# Shaping a minibinder against a DUF433 protein

The target is a DUF433 domain-containing protein from Chloroflexota, and the sequence used here may be just one domain of it. The binding site combines a helical surface with neighbouring loops.

Target sequence: MPRVEIGQHLVIDPEICHGQMTFRGTRIPVDTVLTFLAKGYSLDQLLRSWPELTRPAVQEAITLAARTLQAQLPTPAQGPTATITEIAA

Starting binder, 92 residues: GKLTDEEAAEKAIEVYKRYREGKKKGTMSYSEFASEVLSVLNRANPKLVEAARIILDQYERGLERGRSPYSEEDMETTFRGIVNMFREEEEQ

Here is the predicted structure of the unmutated complex.
């Protein structure tokens, strides 16, 4: 399966991290970064942790996650509207 | 004396290398790997332990779903980030 680029900063490369979505040019999974944010770590801590990360890249990942979550919700006539509010941005 | 954060991360990667070999031979479980890594990190700097649990939990979920093990390079990148996260927060 070929490497897939998503937006400006995200990739899926089958040879990196089981083909999870990672930040372009790195081996850092998007899932890991979003999980650290959810646990209360700051973006500044994460940028120190992995100097390859950039704020625009993390912002793109957050935006994609939010859009993806919204796309999975039922229409307003059926179920509750989205419940993951903005992750820190 | 005691382990620095960098030495502890190096030891954690050595534990991971052993785990990869032992998993192929059935001689080392994920639990044993995770416990040894957390123990090594705790001896150096307990602040590393919380971040390491996040990574170890994510990795375990991948293995439970039948995904291939991370390469050593993937795991090394991750643990190096944890060390960097707390390097400047060494309490004085």
């Amino acid at each position: 399966m070929p490497r897939v680029e998503i937006g400006q900063h995200l990739v899926i490369d089958p040879e990196i991290c089981h083909g999870q979505m990672t930040f372009r040019g790195t081996r850092i999974p998007v899932d890991t970064v979003l999980t650290f944010l959810a646990k209360g770590y700051s973006l500044d801590q994460l940028l120190r942790s992995w100097p390859e990360l950039t704020r625009p890249a993390v912002q793109e990942a957050i935006t994609l996650a939010a859009r993806t979550l919204q796309a999975q919700l039922p229409t307003p006539a059926q179920g509750p509207t989205a419940t993951i509010t903005e992750i820190a941005a | 004396g005691k382990l620095t954060d960098e030495e502890a991360a190096e030891k954690a990667i050595e534990v991971y290398k052993r785990y990869r070999e032992g998993k192929k031979k059935g001689t080392m479980s994920y639990s044993e790997f995770a416990s040894e890594v957390l123990s090594v990190l705790n001896r150096a700097n307990p602040k590393l332990v919380e971040a390491a649990r996040i990574i170890l939990d994510q990795y375990e979920r991948g293995l439970e779903r039948g995904r291939s093990p991370y390469s050593e390079e993937d795991m090394e990148t991750t643990f190096r980030g944890i060390v960097n996260m707390f390097r400047e927060e060494e309490e004085q």

The binder faces this site with helix 3, helix 4 and the loop between them. Every structure and outcome here comes from computation, so effects on binding are plausible estimates rather than measurements. Each step makes substitutions in the current lead, the best design so far, and is compared with it.

## Step 1: D74Q+N84D

What is the binding verdict on D74Q+N84D? Unfavorable: predicted binding is far weaker.

Both positions are in the binder's helix 4. D74 forms a salt bridge with target R27 and a hydrogen bond to the backbone of target C17, while N84 hydrogen-bonds to the backbone of target S49. The variant cannot be placed reliably on the target, and this step alone cannot divide the blame.

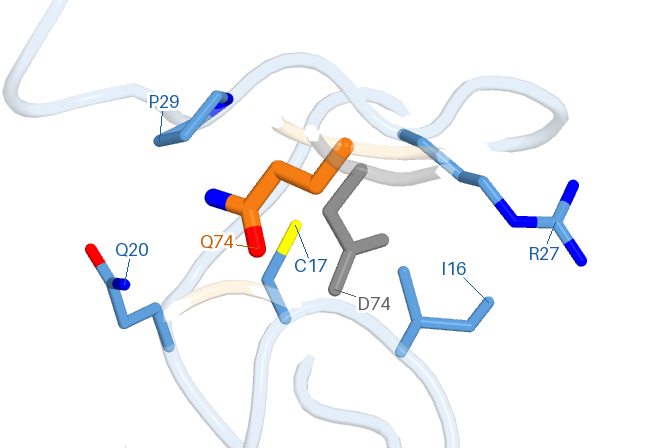
D74Q is shown near target C17, Q20 and R27, with the old side chain gray, the new one orange and target residues blue. These views use one predicted model apiece and draw its polar contacts as dashes; some don't hold up in repeat predictions, and the text doesn't count them.

## Step 2: M85F

What would you expect M85F to do to binding strength, if anything? Probably weaken it, according to the prediction.

In helix 4, the binder's M85 lies against target F36, Y41 and S49. Phenylalanine keeps the last two and reaches target Q45, but leaves F36. A rigid ring may fit here less well than a flexible chain. The starting design remains the current lead.

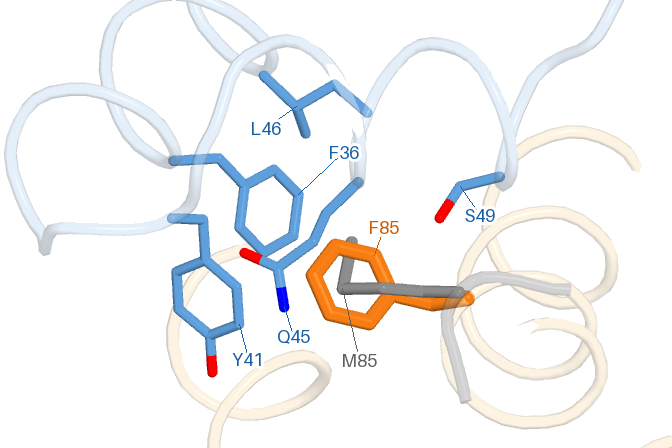
M85F is shown with target F36, Y41, Q45 and S49.

## Step 3: I54W

Would the I54W variant bind better or worse than the current lead? Worse, as modelled.

The binder's I54, in helix 3, nestles against target T35, F36 and K39. Tryptophan retains only K39, and binder Q58 loses hydrogen bonds to target T32 and the D31 backbone. The bulky ring probably disturbs how this helix sits.

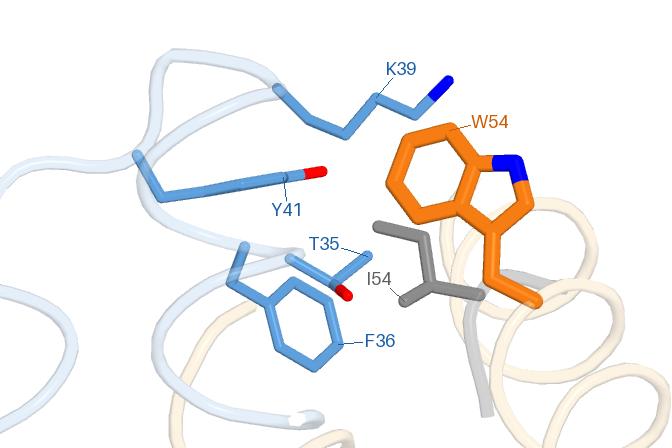
I54W is shown with target T35, F36, K39 and Y41.

## Step 4: N84D

How does N84D fare on its own? Unfavorably: binding is predicted to weaken.

Aspartate still touches target S49 but loses the hydrogen bond to its backbone. Asparagine's amide can donate to a backbone carbonyl and a charged aspartate cannot, which may explain the loss. The drop is smaller than in step 1, suggesting that D74Q also contributed there.

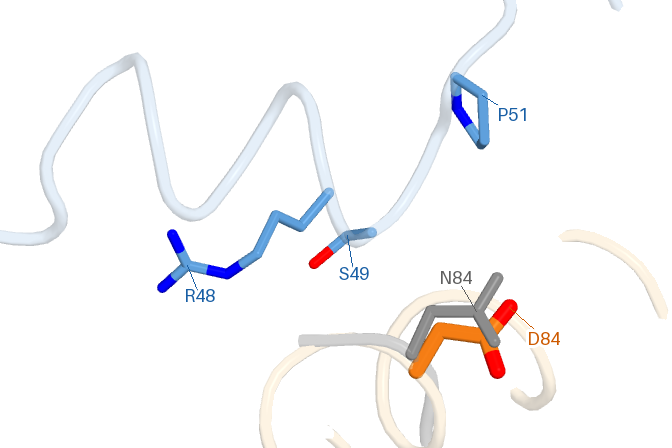
N84D is shown with target R48, S49 and P51.

## Step 5: T77S

What effect, if any, would you expect from T77S? Probably none: predicted binding is about the same.

The binder's T77, in helix 4, touches target R27 and hydrogen-bonds through its backbone to target W50. Serine keeps the bond and gives up the R27 contact, so threonine's methyl group seems to add little. The substitution is not kept.

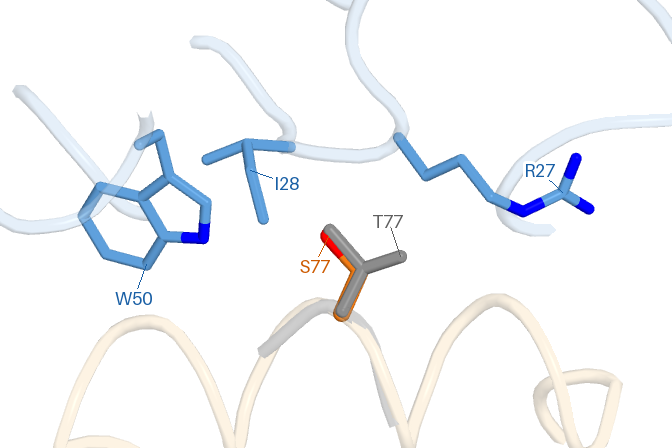
T77S is shown with target R27, I28 and W50.

## Step 6: R67Y

Would R67Y bind better or worse than the current lead? Neither; the two are predicted to be about equal.

Arginine and tyrosine both rest against target H18 from this position in the binder's loop. That contact apparently does not need a positive charge. R67 stays.

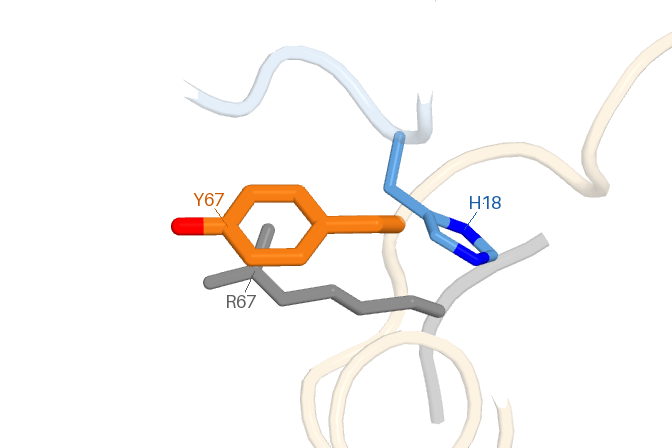
R67Y is shown with target H18.

## Step 7: T77F

What is the verdict on T77F? Favorable: stronger predicted binding.

Where threonine's side chain meets only target R27, phenylalanine spreads across target T26, R27, I28, W50 and E52, and the backbone bond to W50 survives. The ring likely fills space that both threonine and serine leave empty. The T77F variant becomes the current lead.

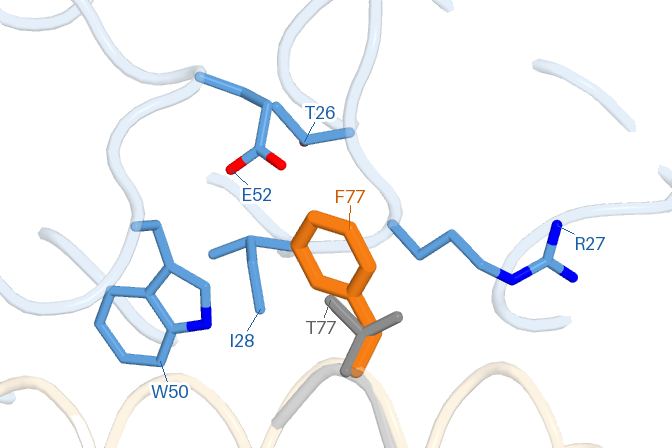
T77F is shown with target T26, R27, I28, W50 and E52.

## Step 8: D74M

What do you expect D74M to do to binding? Probably weaken it greatly, the prediction says.

Methionine can reproduce neither aspartate's salt bridge to target R27 nor its hydrogen bond to the target C17 backbone. As in step 1, no dependable binding arrangement emerges, which suggests that binder D74 helps anchor the complex.

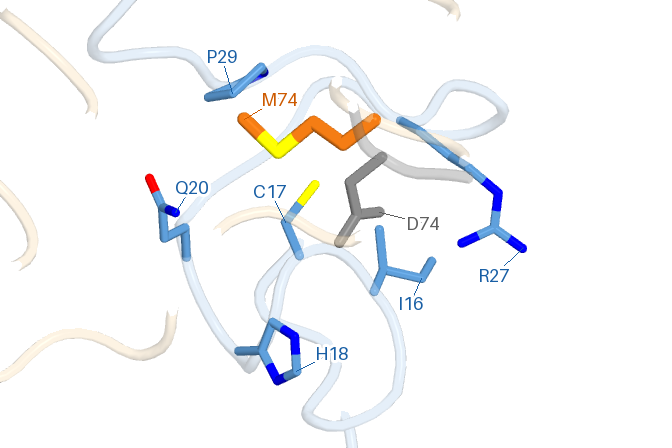
D74M is shown with target C17, H18, Q20 and R27.

## Step 9: A51P

Is the A51P variant better or worse than the current lead? Better, in computed binding.

In helix 3, the binder's A51 touches target F36. Proline keeps that contact and adds target Y41. Although proline often disrupts helices, its nonpolar ring sits well against aromatic side chains, which may be the benefit here. A51P is carried forward with T77F.

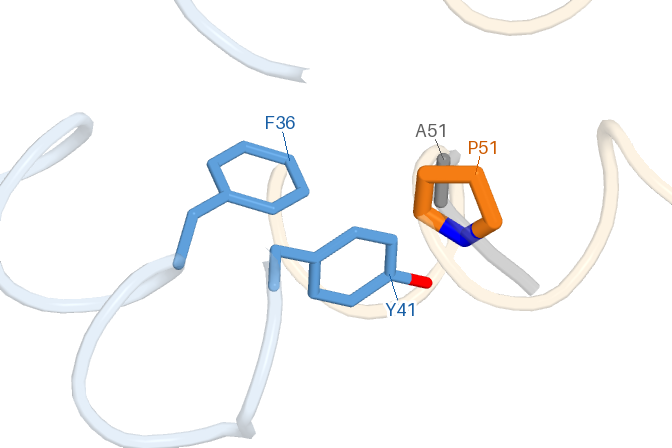
A51P is shown with target F36 and Y41.

## Step 10: Q58S+F77S

Where does Q58S+F77S leave binding? Far weaker, by prediction.

In helix 3, binder Q58 hydrogen-bonds to target D31, T32 and T35; serine bonds to D31 and T32 but no longer to T35. At binder position 77, serine loses all of the ring's packing and keeps only the backbone bond to target W50. Earlier steps suggest that removing the ring is costly, but the share due to Q58S is unknown.

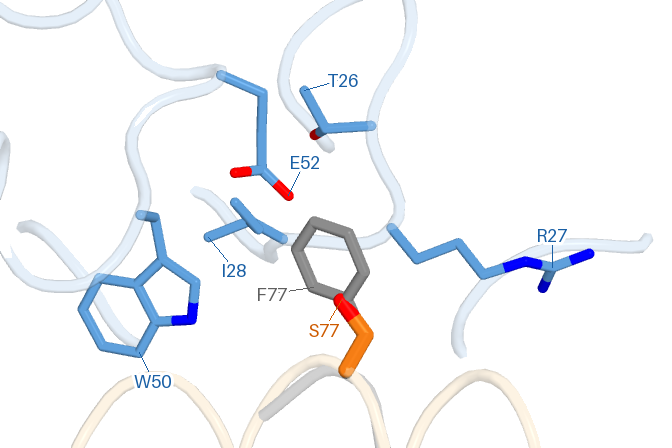
F77S is shown with target T26, R27, I28, W50 and E52.

## Step 11: G62K+E73A

What would you expect from G62K+E73A? Probably stronger binding, as computed.

The binder's G62, in helix 3, has no lasting contact with the target. Lysine there forms a salt bridge with target D31 and a hydrogen bond to target Q20. In helix 4, E73A gives up a salt bridge and leaves only a faint contact with target R27.

The binder's loop contacts also change: the P69 backbone bonds to target Q20 and Y70 meets target P29, while R67 lets go of Q20. The lysine is a plausible source of the gain, but neither substitution is tested alone. Both join the current lead.

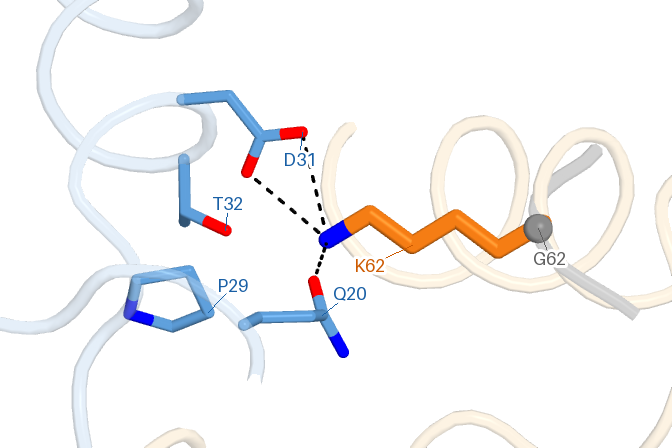
G62K is shown with target Q20, P29, D31 and T32.

## Step 12: Q58N+M85F

Would Q58N+M85F bind better or worse than the current lead? Worse, the model predicts.

At binder position 58, the shorter asparagine only grazes target D31, T32 and T35, losing glutamine's hydrogen bonds to the two threonines. Binder M85 now touches target Y41 and S49 and bonds through its backbone to target R48. Phenylalanine adds target F36, L46 and W50 but loses that bond. Either change could contribute.

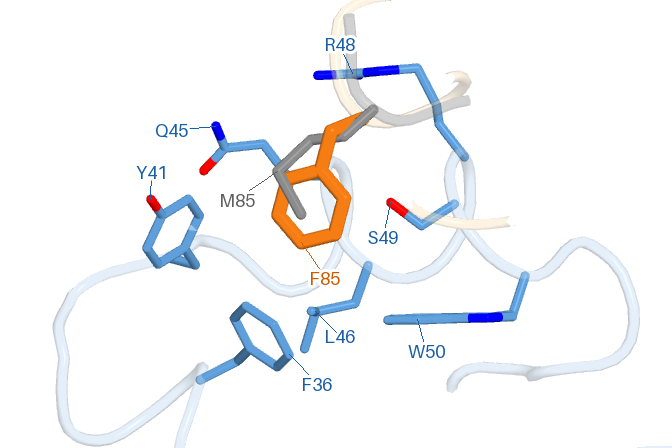
M85F is shown with target F36, Y41, L46, R48, S49 and W50.

## Step 13: Y59A

What is the binding verdict on Y59A? Indifferent: no real change is predicted.

Neither tyrosine nor alanine at this helix 3 position holds a contact with the target, which probably explains the tolerance. A backbone hydrogen bond from binder S68 to target H18 disappears at no evident cost. The current lead keeps Y59.

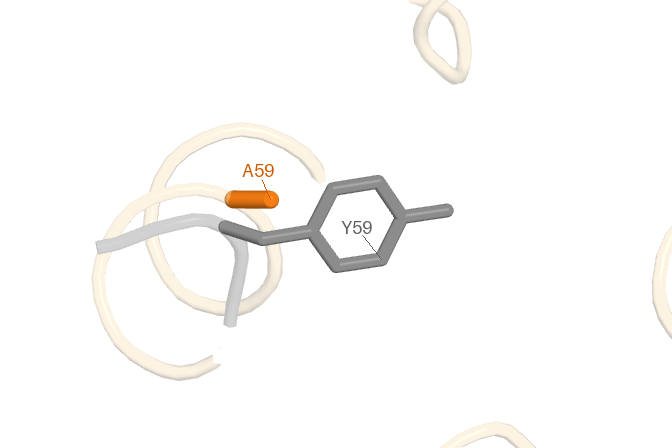
Y59A is shown with no target residue close enough to be drawn.

## Step 14: M85F

What should M85F alone do to binding in the current lead? Probably weaken it, going by the model.

The ring again touches target F36, Y41, L46, S49 and W50, and the backbone bond to target R48 is lost. This substitution could by itself account for step 12. Touching more residues need not mean fitting better, and methionine's flexibility may matter more.

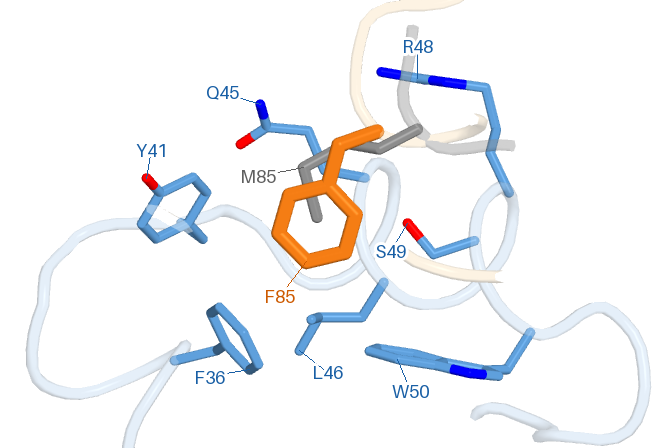
M85F is shown among target F36, Y41, L46, R48, S49 and W50.

## Step 15: D74I

Does D74I come out better or worse than the current lead? Far worse in predicted binding.

Isoleucine touches target C17 and R27 but makes neither the hydrogen bond nor the salt bridge. Binder F77 also slips off target T26 and R27, and binder P69 loses its bond to target Q20. Nonpolar contact seems a poor replacement for aspartate's charge.

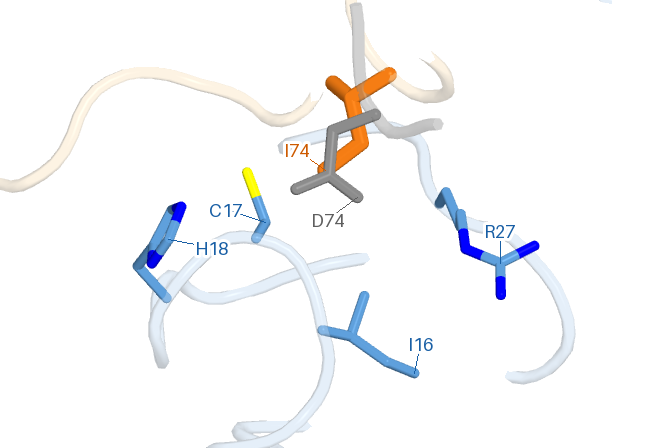
D74I is shown with target I16, C17, H18 and R27.

## Step 16: R53E+M85F

How does R53E+M85F fare? Unfavorably, with weaker binding expected.

Binder position 53, in helix 3, makes no sustained target contact with either charge. F85 meets the same target residues as in step 14, and its backbone bonds to target S49 instead of R48. Binder E50 gains a hydrogen bond to target Y41 as binder I54 loses touch with it. The outcome resembles M85F alone, with no sign of rescue by R53E.

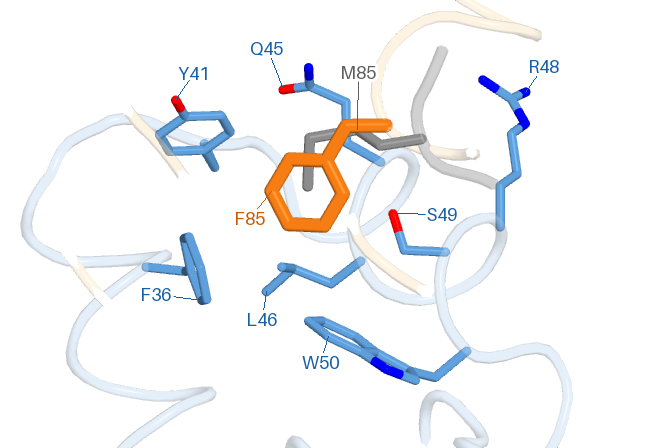
M85F is shown beside target F36, Y41, L46, R48, S49 and W50.

## Step 17: I82W

What would you expect I82W to do, if anything? Probably weaken binding a great deal, as modelled.

The binder's I82, in helix 4, just brushes target F36, whereas tryptophan lies against target W50. That new contact does not explain the large drop. The ring may crowd the interface or the binder's own core.

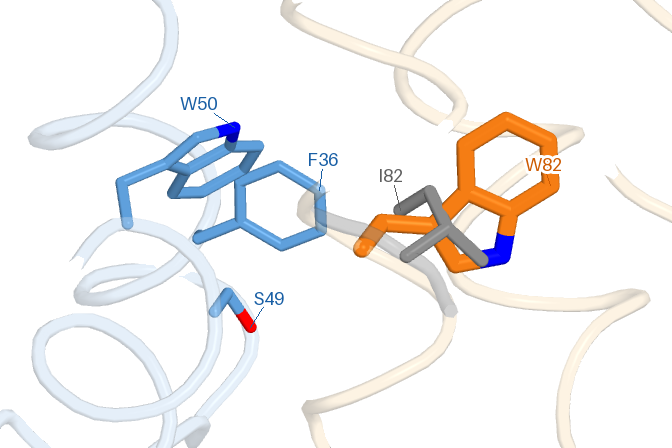
I82W is shown with target F36, S49 and W50.

## Step 18: Q58N+R67Y

Would Q58N+R67Y bind better or worse than the current lead? Neither; predicted binding is about the same.

Binder N58 keeps a hydrogen bond to target T32 but not T35. Binder R67 only skims target H18, while tyrosine leans on target Q20. The backbone bond from binder P69 moves from Q20 to H18, and binder Y70 leaves target P29. The loop seems to have more than one workable arrangement. Neither substitution is kept.

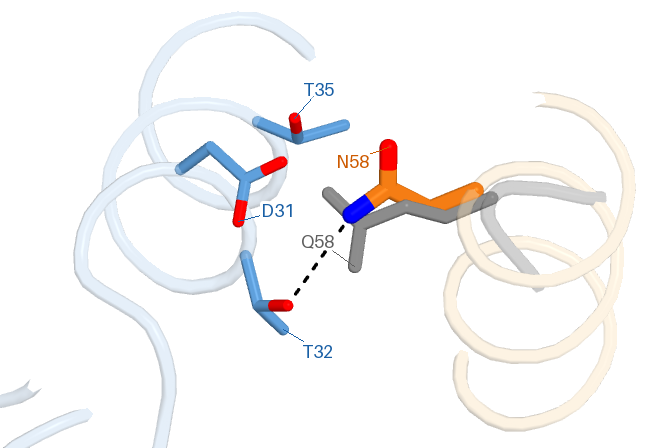
Q58N is shown with target D31, T32 and T35.

## Step 19: D74Y

What is the verdict on D74Y? Unfavorable: far weaker predicted binding.

Tyrosine rests against target R27 without a salt bridge and loses target C17 altogether. Binder P69, Y70 and F77 lose contacts with target Q20, P29 and T26, respectively. Every replacement tried for D74 is both larger and uncharged, so size and charge may each matter.

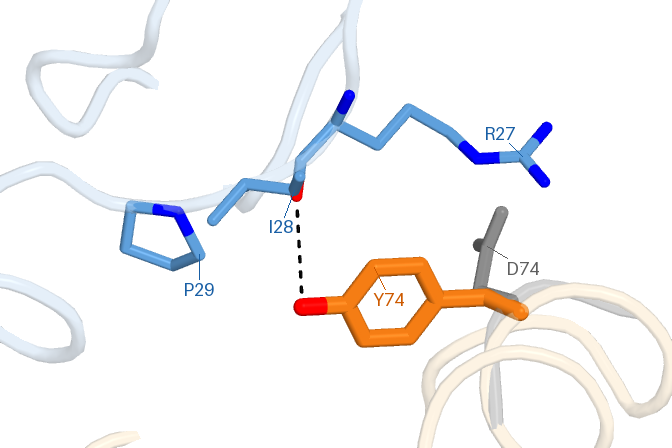
D74Y is shown with target R27, I28 and P29, with the old binder laid onto the new pose.

## The resulting design

The best design overall comes from step 11 and carries A51P+G62K+E73A+T77F. It is predicted to bind far better than the starting design, with a confidently modelled interface.

Final sequence: GKLTDEEAAEKAIEVYKRYREGKKKGTMSYSEFASEVLSVLNRANPKLVEPARIILDQYERKLERGRSPYSEADMEFTFRGIVNMFREEEEQ

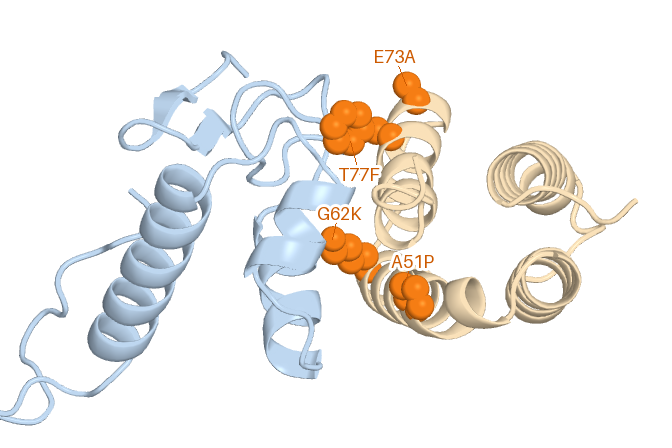
The whole final complex is shown with the target pale blue, the binder pale orange and the side chains that differ from the start as orange spheres.

## What this target wants from a binder

In helix 4, the predictions favor aspartate at binder position 74, pairing with target R27 and the C17 backbone, and an aromatic ring at 77, covering target T26, R27, I28, W50 and E52. They prefer a hydrogen-bond donor such as asparagine at 84 and flexible methionine at 85, both beside target S49.

In helix 3, they favor compact nonpolar side chains against target F36 and Y41: proline at binder position 51 and isoleucine at 54. A polar amide at 58 suits target T32. Lysine at 62, reaching target D31 and Q20, is favored together with alanine at 73. Binder positions 59 and 67 appear more tolerant.

The predictions argue against larger, uncharged replacements for binder D74, a small side chain at 77, aspartate at 84, tryptophan at 54 or 82, and phenylalanine at 85.